# A nanobody interface with an Actinomycetota transcriptional repressor

Target, a transcriptional repressor from Actinomycetota (possibly a single domain): MSRSNPRVLNTLERAGGFASAQEIYRLMQREGESIGLTTVYRSLQSLASEKIVDILRRDDGEAIFRLCGGAHHHHLVCKGCGDTVEIEGGEVEKWAKVIAEEYGFRDVGHTAEIFGLCEKC

Starting binder, a 124-residue nanobody (VHH): EVQLVESGGGLVRAGGSLRLSCAASLRTSSLTIISMGWFRQDPGKEREFVAAIDWIVGTTSYPDSVKGRFTISKDNARNAVYLQMNNLKPEDTAVYYCAVEVIDEEEDKEYSYWGQGTQVTVSS

Computed backbone of the complex, before any changes:
């Protein structure tokens, strides 16, 4: 597994879990990541081989990468250094379901990021 | 900077089969193949995606119109891709184009290259 995979996966999730490799590359460049486009593609295809993402093709043949299954919606992000931990959304998921049922919504989803300072900062 | 050589087209009766082949020649060492595939186009219509295969993993993609009838495969040693077309229908008649997507690692840019096309005609 590439050492870039966690960062690429995190970027895909923050992009809404659905993005092209070029879109992920542009997002990572804007955040100051020193990563090449081939490395982004390599990471995404590797993640697809592990069934962590799906590869979808549009009618024009463009590849779109999507998080598989229950997309990861929850991150703990260090405001100081940018370290990011993917966390299970157990209690938040339960609360979201209760709220959705209370207001009669179905087919609901959510995202959440928790910001703070890591142990190193 | 990439040359594609296609073969295998022709005339076949409905229900028949054809196998298309395409080989890519990379002219510079900075190019990396990320996928290869096939498209088709009727005169006067927009080009239609037919099949693609990702180069590292080998994941295949097809539209519903050909799923179950067409199979794409690759040969990494030859930089080649093949399209097996079974149970052909008159509506499959088109010029079939091989395509390759590469990244030029010196530029961090993606490029697409296309073959000259090969005619597939399915008679009823």
């Amino acid at each position: 597994m590439s050492r870039s995979n966690p960062r690429v996966l995190n970027t895909l999730e923050r992009a809404g879990g659905f993005a092209s490799a070029q879109e992920i590359y542009r997002l990572m460049q804007r955040e100051g990541e020193s990563i090449g486009l081939t490395t982004v593609y390599r990471s995404l295809q590797s993640l697809a081989s592990e069934k962590i993402v799906d590869i979808l093709r549009r009618d024009d043949g463009e590849a779109i990468f999507r998080l598989c299954g229950g997309a990861h919606h929850h991150h703990l992000v260090c405001k100081g250094c940018g370290d990011t931990v993917e966390i299970e959304g157990g209690e938040v998921e339960k609360w979201a379901k209760v709220i959705a049922e209370e207001y009669g919504f179905r087919d609901v989803g959510h995202t959440a990021e928790i910001f703070g300072l890591c142990e190193k900062c | 900077e990439v040359q594609l050589v296609e073969s295998g087209g022709g005339l076949v009766r409905a229900g028949g089969s054809l196998r298309l082949s395409c080989a890519a020649s990379l002219r510079t060492s900075s190019l990396t193949i990320i996928s290869m595939g096939w498209f088709r186009q009727d005169p006067g219509k927009e080009r239609e995606f037919v099949a693609a295969i990702d180069w590292i993993v080998g994941t295949t993609s097809y539209p519903d119109s050909v799923k179950g009838r067409f199979t794409i495969s690759k040969d990494n040693a030859r930089n080649a891709v093949y399209l097996q077309m079974n149970n052909l229908k008159p509506e499959d008649t088109a010029v079939y184009y091989c395509a390759v997507e590469v990244i030029d690692e010196e530029e961090d840019k993606e490029y697409s290259y296309w073959g000259q096309g090969t005619q597939v005609t399915v008679s009823s």

The site combines a helical face of the target, including Gln22, Tyr25 and the stretch from Leu37 to Ser49, with a strand and loop running from Ile55 to Gly61. The nanobody's CDR3 lies against Leu37, Thr38 and Tyr41, its CDR1 and CDR2 gather around Gln45, and its framework residues Phe39 and Phe49 cover the target's Arg57 and adjoining loop. Numbering is sequential along each chain, with no antibody scheme applied.

All structures and binding changes here are computed predictions, not experimental observations. Each variant carries one swap and is compared with the parent sequence, meaning the best design up to that point.

## CDR3 against the helical face

D108V is predicted to impair binding. The binder's Asp108 rests against the target's Tyr25, Gly36 and Leu37 and hydrogen-bonds to the backbone of Leu37. Backbone amides at the start of a helix are natural partners for a carboxylate, and a valine side chain cannot accept such a bond. That may explain the loss, although the variant yields no reliable pose to inspect. Asp108 stays.

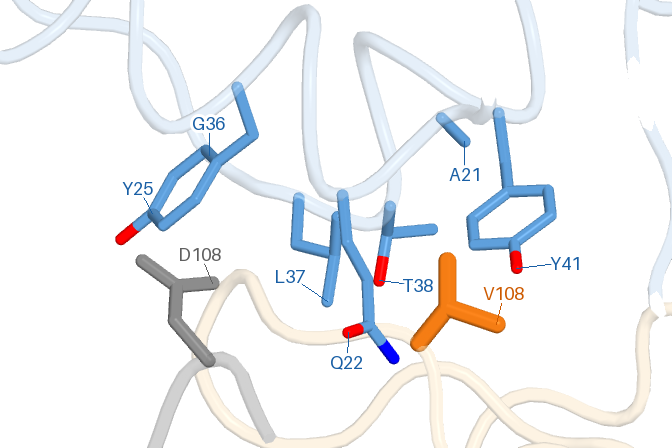
D108V overlaid on the parent's pose near the target's Tyr25, Gly36 and Leu37, with the old side chain gray, the new one orange and target residues blue. Here and below, any dashes link polar atoms that lie close in one sampled model; the text counts only contacts that most of the models share.

With I103Y, predicted binding is much weaker. The binder's Ile103 nestles among the target's Leu37, Thr38 and Tyr41, a good setting for a compact hydrophobic group. A tyrosine ring may be too long and flat for that space, but the complex is too uncertain to confirm a clash. The swap is dropped.

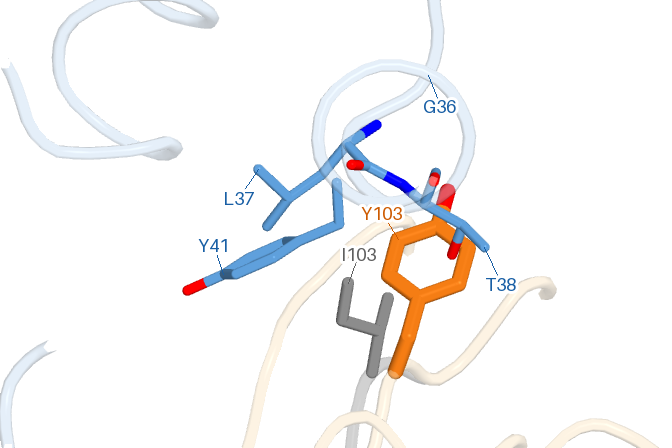
I103Y overlaid on the parent's pose beside the target's Leu37, Thr38 and Tyr41.

E110L is predicted to improve binding. The binder's Glu110 hydrogen-bonds to the target's Gln22 and Tyr41 and leans on the latter, whereas leucine only grazes those residues and Leu37. Possibly the bonds do not repay the cost of drawing a charge out of water beside a hydrophobic patch.

Other contacts shift too. The binder's Glu105 gains a salt bridge to the target's Arg42, Asp54 a hydrogen bond to Gln45, and Thr59 a contact with Ile55. Meanwhile, the binder's Ile34 and Ile56 lose their backbone bonds to Gln45, and Ile56 leaves Arg42. The gain therefore cannot be pinned on one interaction. This variant becomes the parent sequence.

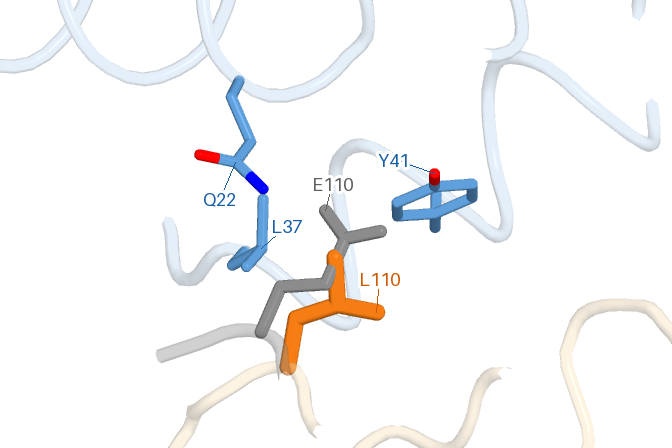
E110L beside the target's Gln22, Leu37 and Tyr41.

## CDR2 near the target's strand

D54E leaves predicted binding about the same. In the current parent, the binder's Asp54 hydrogen-bonds to the target's Gln45 and touches Ile55. The longer glutamate keeps the Ile55 contact and exchanges the hydrogen bond for a salt bridge with the target's Arg57. This looks like an even trade between polar partners, and Asp54 is retained.

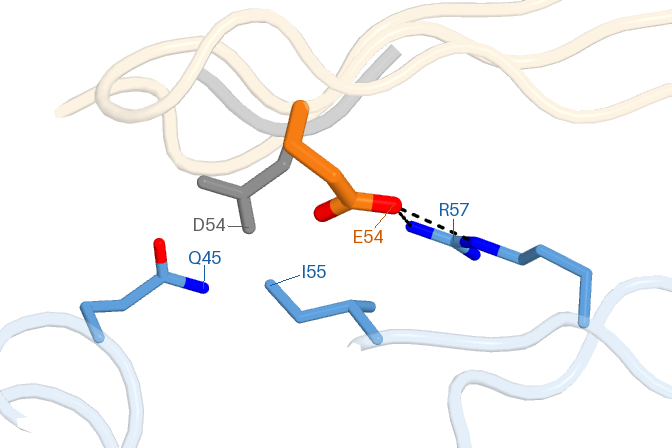
D54E among the target's Gln45, Ile55 and Arg57.

## CDR3 around Thr38 and Tyr41

E105M is predicted to diminish binding sharply. The binder's Glu105 sits against the target's Thr38 and pairs with Arg42, while methionine has no charge and only brushes Thr38. The binder's Asp108 also loses a bond to the Thr38 backbone, and Asp54 loses its contacts with the target's Gln45 and Ile55. The acidic side chain seems to help seat the loop on this polar part of the helix, and it is kept.

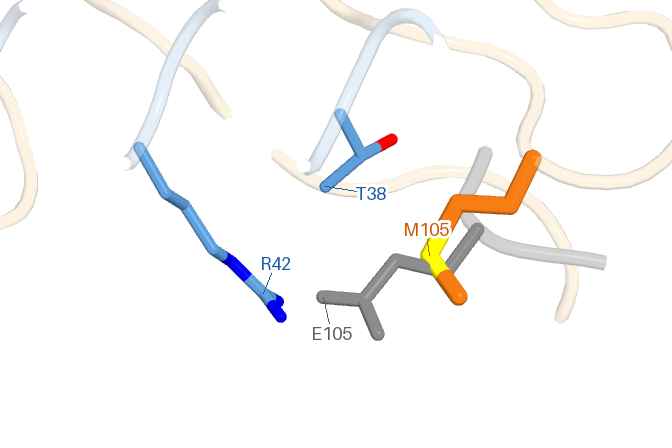
E105M next to the target's Thr38 and Arg42.

Predicted binding is also far weaker with I103Q. Glutamine puts a polar amide where the binder's isoleucine meets the target's Leu37, Thr38 and Tyr41, and no dependable pose emerges. Since both an aromatic and a flexible polar replacement fare badly, the site probably depends on isoleucine's combination of branched shape and nonpolar surface. Ile103 remains.

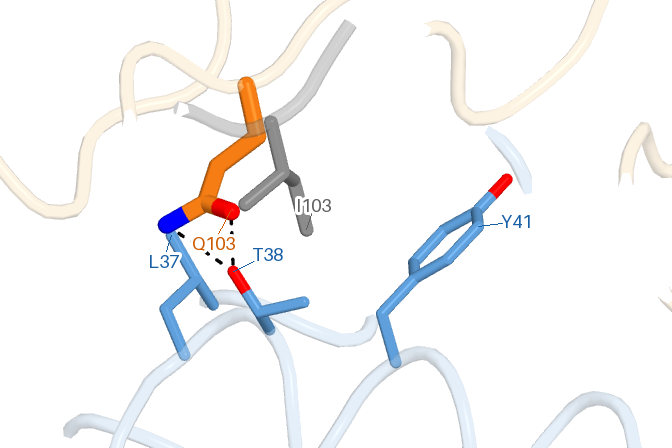
I103Q with the target's Leu37, Thr38 and Tyr41.

## CDR3 facing Arg57

E101D is predicted to impair binding. The binder's Glu101 forms a salt bridge with the target's Arg57, and the shorter aspartate preserves it. Elsewhere, the binder's Phe49 leaves the target's Gly61 and Asp54 loses its Gln45 hydrogen bond and Ile55 contact, while Ile34 regains its backbone bond to Gln45. These mixed changes do not clearly explain the decline. Glu101 is kept.

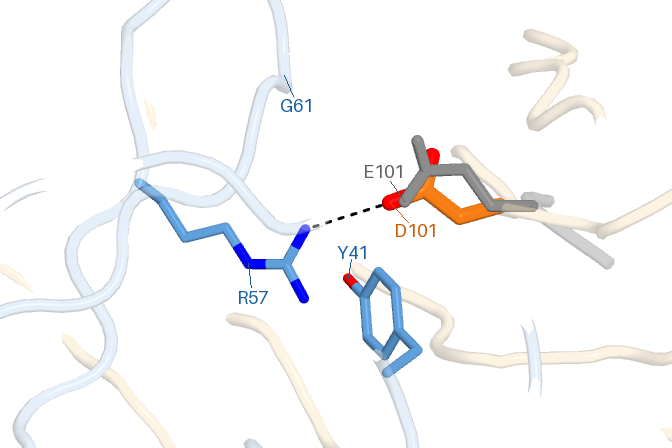
E101D near the target's Tyr41, Arg57 and Gly61.

E101W makes little difference to predicted binding. Tryptophan gives up the salt bridge and lies against the target's Gly61, while the binder's Ser35 picks up a hydrogen bond to Arg57. The new packing and replacement bond may compensate. Together, the two swaps show that this salt bridge is a poor guide to the outcome: the variant that keeps it fares worse than the one that loses it. The parent sequence is unchanged.

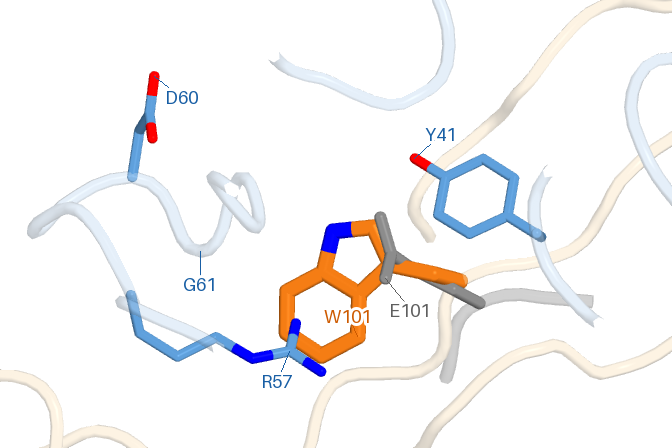
E101W near the target's Tyr41, Arg57, Asp60 and Gly61.

## CDR1 and CDR2 around Gln45

I56F is predicted to boost binding. In the parent, the binder's Ile56 touches only the target's Gln45. Phenylalanine spreads across Tyr41, Arg42 and Gln45, and its backbone hydrogen-bonds to Gln45. A flat ring suits the surface offered by an aromatic neighbor and the long stems of arginine and glutamine, which plausibly accounts for the gain.

The binder's Ile34 also recovers its backbone bond to Gln45. Its Asp54 now packs against Gln45 and forms a salt bridge with the target's Arg57, in place of its earlier hydrogen bond and Ile55 contact. The parent sequence becomes E110L+I56F.

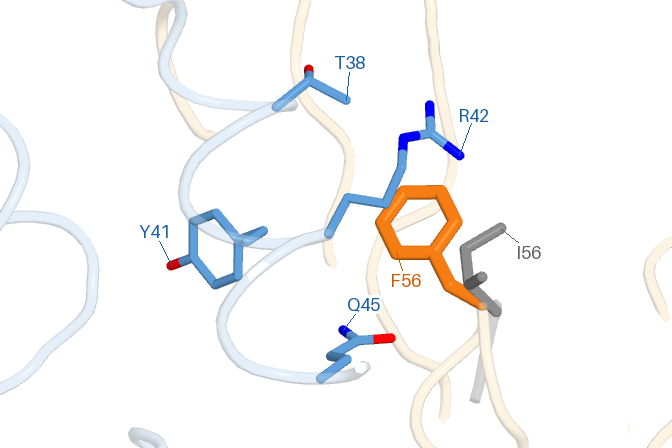
I56F beside the target's Tyr41, Arg42 and Gln45, with the old binder overlaid on the new pose.

Predicted binding is essentially unchanged by I34M. The binder's Ile34, in CDR1, touches the target's Tyr41 and bonds to Gln45 through its backbone. Methionine does both and also reaches Thr38. However, the binder's Phe56 loses contact with Tyr41, Trp55 loses a backbone bond to Gln45, and Glu46 comes close to the target's similarly charged Asp59. These costs may cancel the extra reach, along with new hydrogen bonds from the binder's Ser35 and Glu101. Ile34 stays.

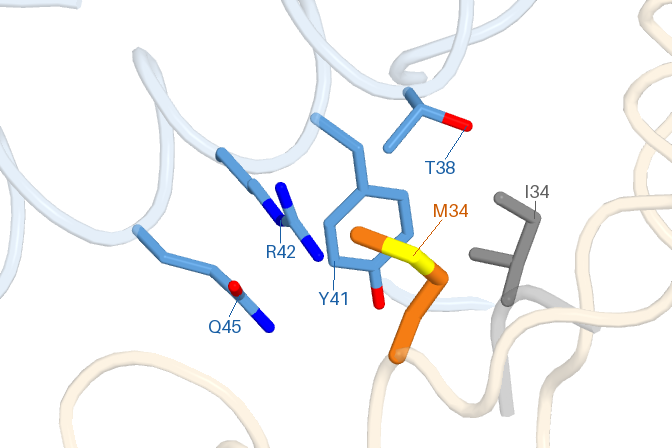
I34M with the target's Thr38, Tyr41, Arg42 and Gln45.

V57T has no appreciable effect on predicted binding. The binder's Val57 and the similarly shaped threonine both contact the target's Gln45 and Ser49, and the added hydroxyl finds no bonding partner. In the framework, Phe39 shifts from the target's Asp60 to Asp59, and Phe49 gains a backbone bond to Asp59, without net benefit. The swap is not adopted.

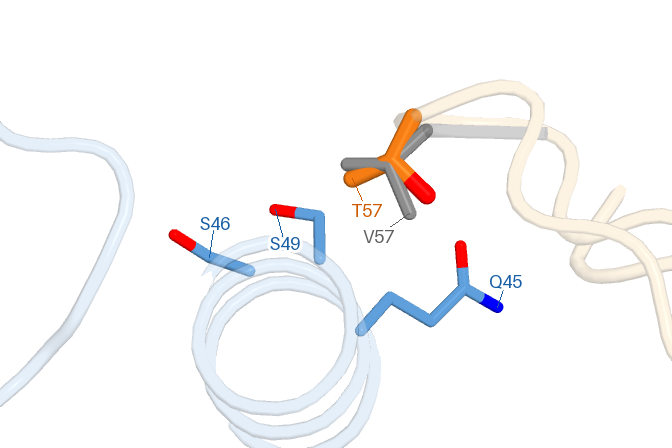
V57T against the target's Gln45, Ser46 and Ser49.

## The two ends of the Leu37 helix

D108N leaves predicted binding roughly level. In this parent, the binder's Asp108 hydrogen-bonds to the target's Tyr25 and the Leu37 backbone, and packs against Tyr25, Gly36 and Leu37. Asparagine keeps only the backbone bond. Set beside the valine result, this suggests that accepting that bond matters more than carrying a charge. Asp108 is retained.

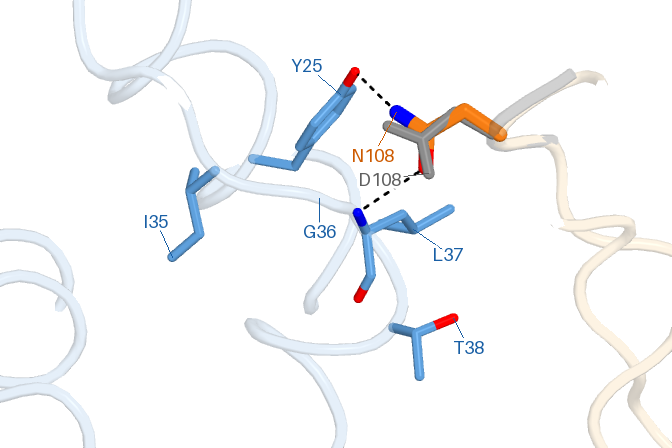
D108N near the target's Tyr25, Gly36 and Leu37.

With V57Y, predicted binding is stronger. Tyrosine keeps the contacts that the binder's valine makes with the target's Gln45 and Ser49 and extends to Ser46. Its broad ring and polar tip suit a helix surface lined with small polar residues. The binder's Phe39 and Phe49 gain contacts with the target's Asp59, but these also appear with V57T, so the wider coverage of the helix is the likelier cause. The parent sequence is now E110L+I56F+V57Y.

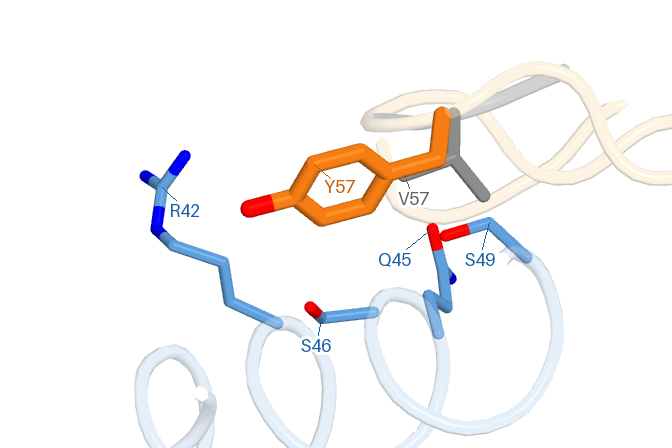
V57Y along the target's Gln45, Ser46 and Ser49.

D108E is predicted to leave binding much as it is. Like asparagine, glutamate keeps the bond to the target's Leu37 backbone while giving up the other contacts of the binder's Asp108. The framework contacts with the target's Asp59 also lapse, as does the one between the binder's Phe56 and the target's Tyr41. The result again points to the backbone bond as the important feature, with some freedom in side-chain length. Asp108 stays in place.

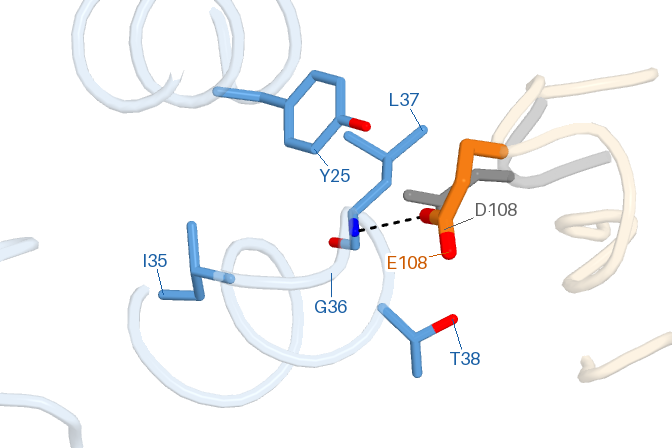
D108E near the target's Tyr25, Gly36 and Leu37.

## CDR2 between Gln45 and Arg57

D54N is predicted to diminish binding. The binder's Asp54 packs against the target's Gln45 and forms a salt bridge with Arg57. Asparagine keeps the packing but offers Arg57 only a neutral hydrogen bond, and the binder's Thr59 loses contact with the target's Ile55. The contacts alone do not establish which change matters, and the swap is dropped.

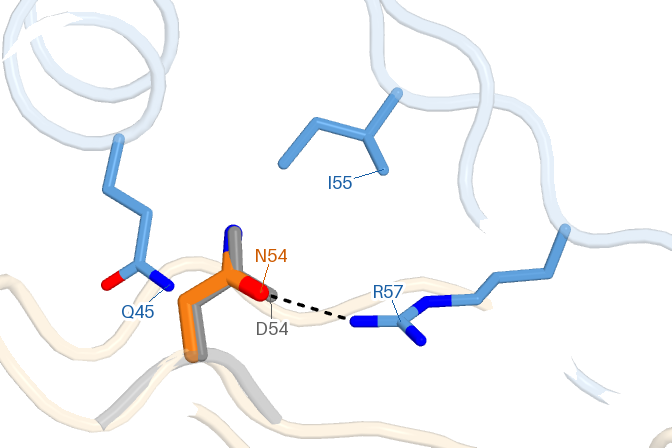
D54N among the target's Gln45, Ile55 and Arg57.

With D54S, predicted binding holds about steady. Serine touches the target's Gln45 but makes no bond to Arg57, and the binder's Phe39 loses contact with the target's Asp59. The salt bridge is therefore dispensable in these models, and loss of charge cannot by itself explain the asparagine result. Serine does preserve the binder's Thr59 contact with Ile55, but D54E loses that contact without penalty, so the difference remains unexplained. Asp54 is kept.

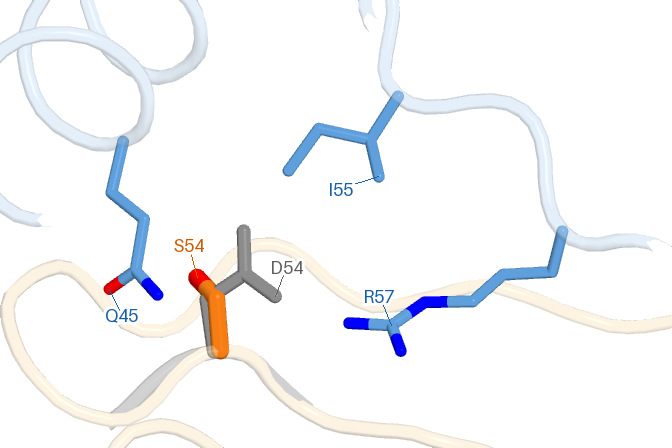
D54S among the target's Gln45, Ile55 and Arg57.

## The whole interface

The best design is E110L+I56F+V57Y. Its predicted binding is far stronger than that of the starting nanobody, and its interface is modelled with confidence.

Its sequence: EVQLVESGGGLVRAGGSLRLSCAASLRTSSLTIISMGWFRQDPGKEREFVAAIDWFYGTTSYPDSVKGRFTISKDNARNAVYLQMNNLKPEDTAVYYCAVEVIDEEEDKLYSYWGQGTQVTVSS

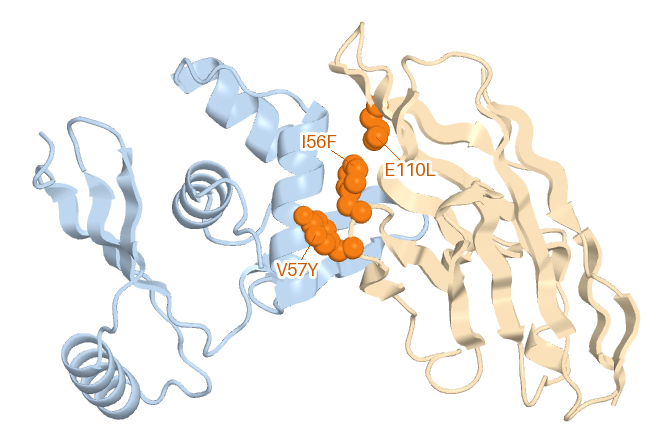
The whole final complex, with the target pale blue, the binder pale orange and the side chains that differ from the start as orange spheres.

## What the target wants from a binder

The predictions favor broad coverage of the target's helix from Leu37 to Ser49. In CDR2, that means aromatic side chains: Phe56 across the target's Tyr41, Arg42 and Gln45, and Tyr57 along Gln45, Ser46 and Ser49. The binder's backbone at positions 34, 55 and 56 supplies hydrogen bonds to Gln45.

In CDR3, they favor compact, nonpolar Ile103 against the target's Leu37, Thr38 and Tyr41, and leucine over glutamate at position 110, beside Gln22 and Tyr41. Polar anchors belong nearby. Position 108 needs an acceptor for the Leu37 backbone, which aspartate, asparagine and glutamate all provide. Position 105 is best left as glutamate, which in the final model hydrogen-bonds to the target's Thr38 rather than pairing with Arg42.

The swaps to avoid on this evidence are tyrosine or glutamine at binder position 103, methionine at 105, valine at 108, aspartate at 101 and asparagine at 54. Salt bridges to the target's Arg57 deserve less weight, since either one can be removed alone with little change in predicted binding.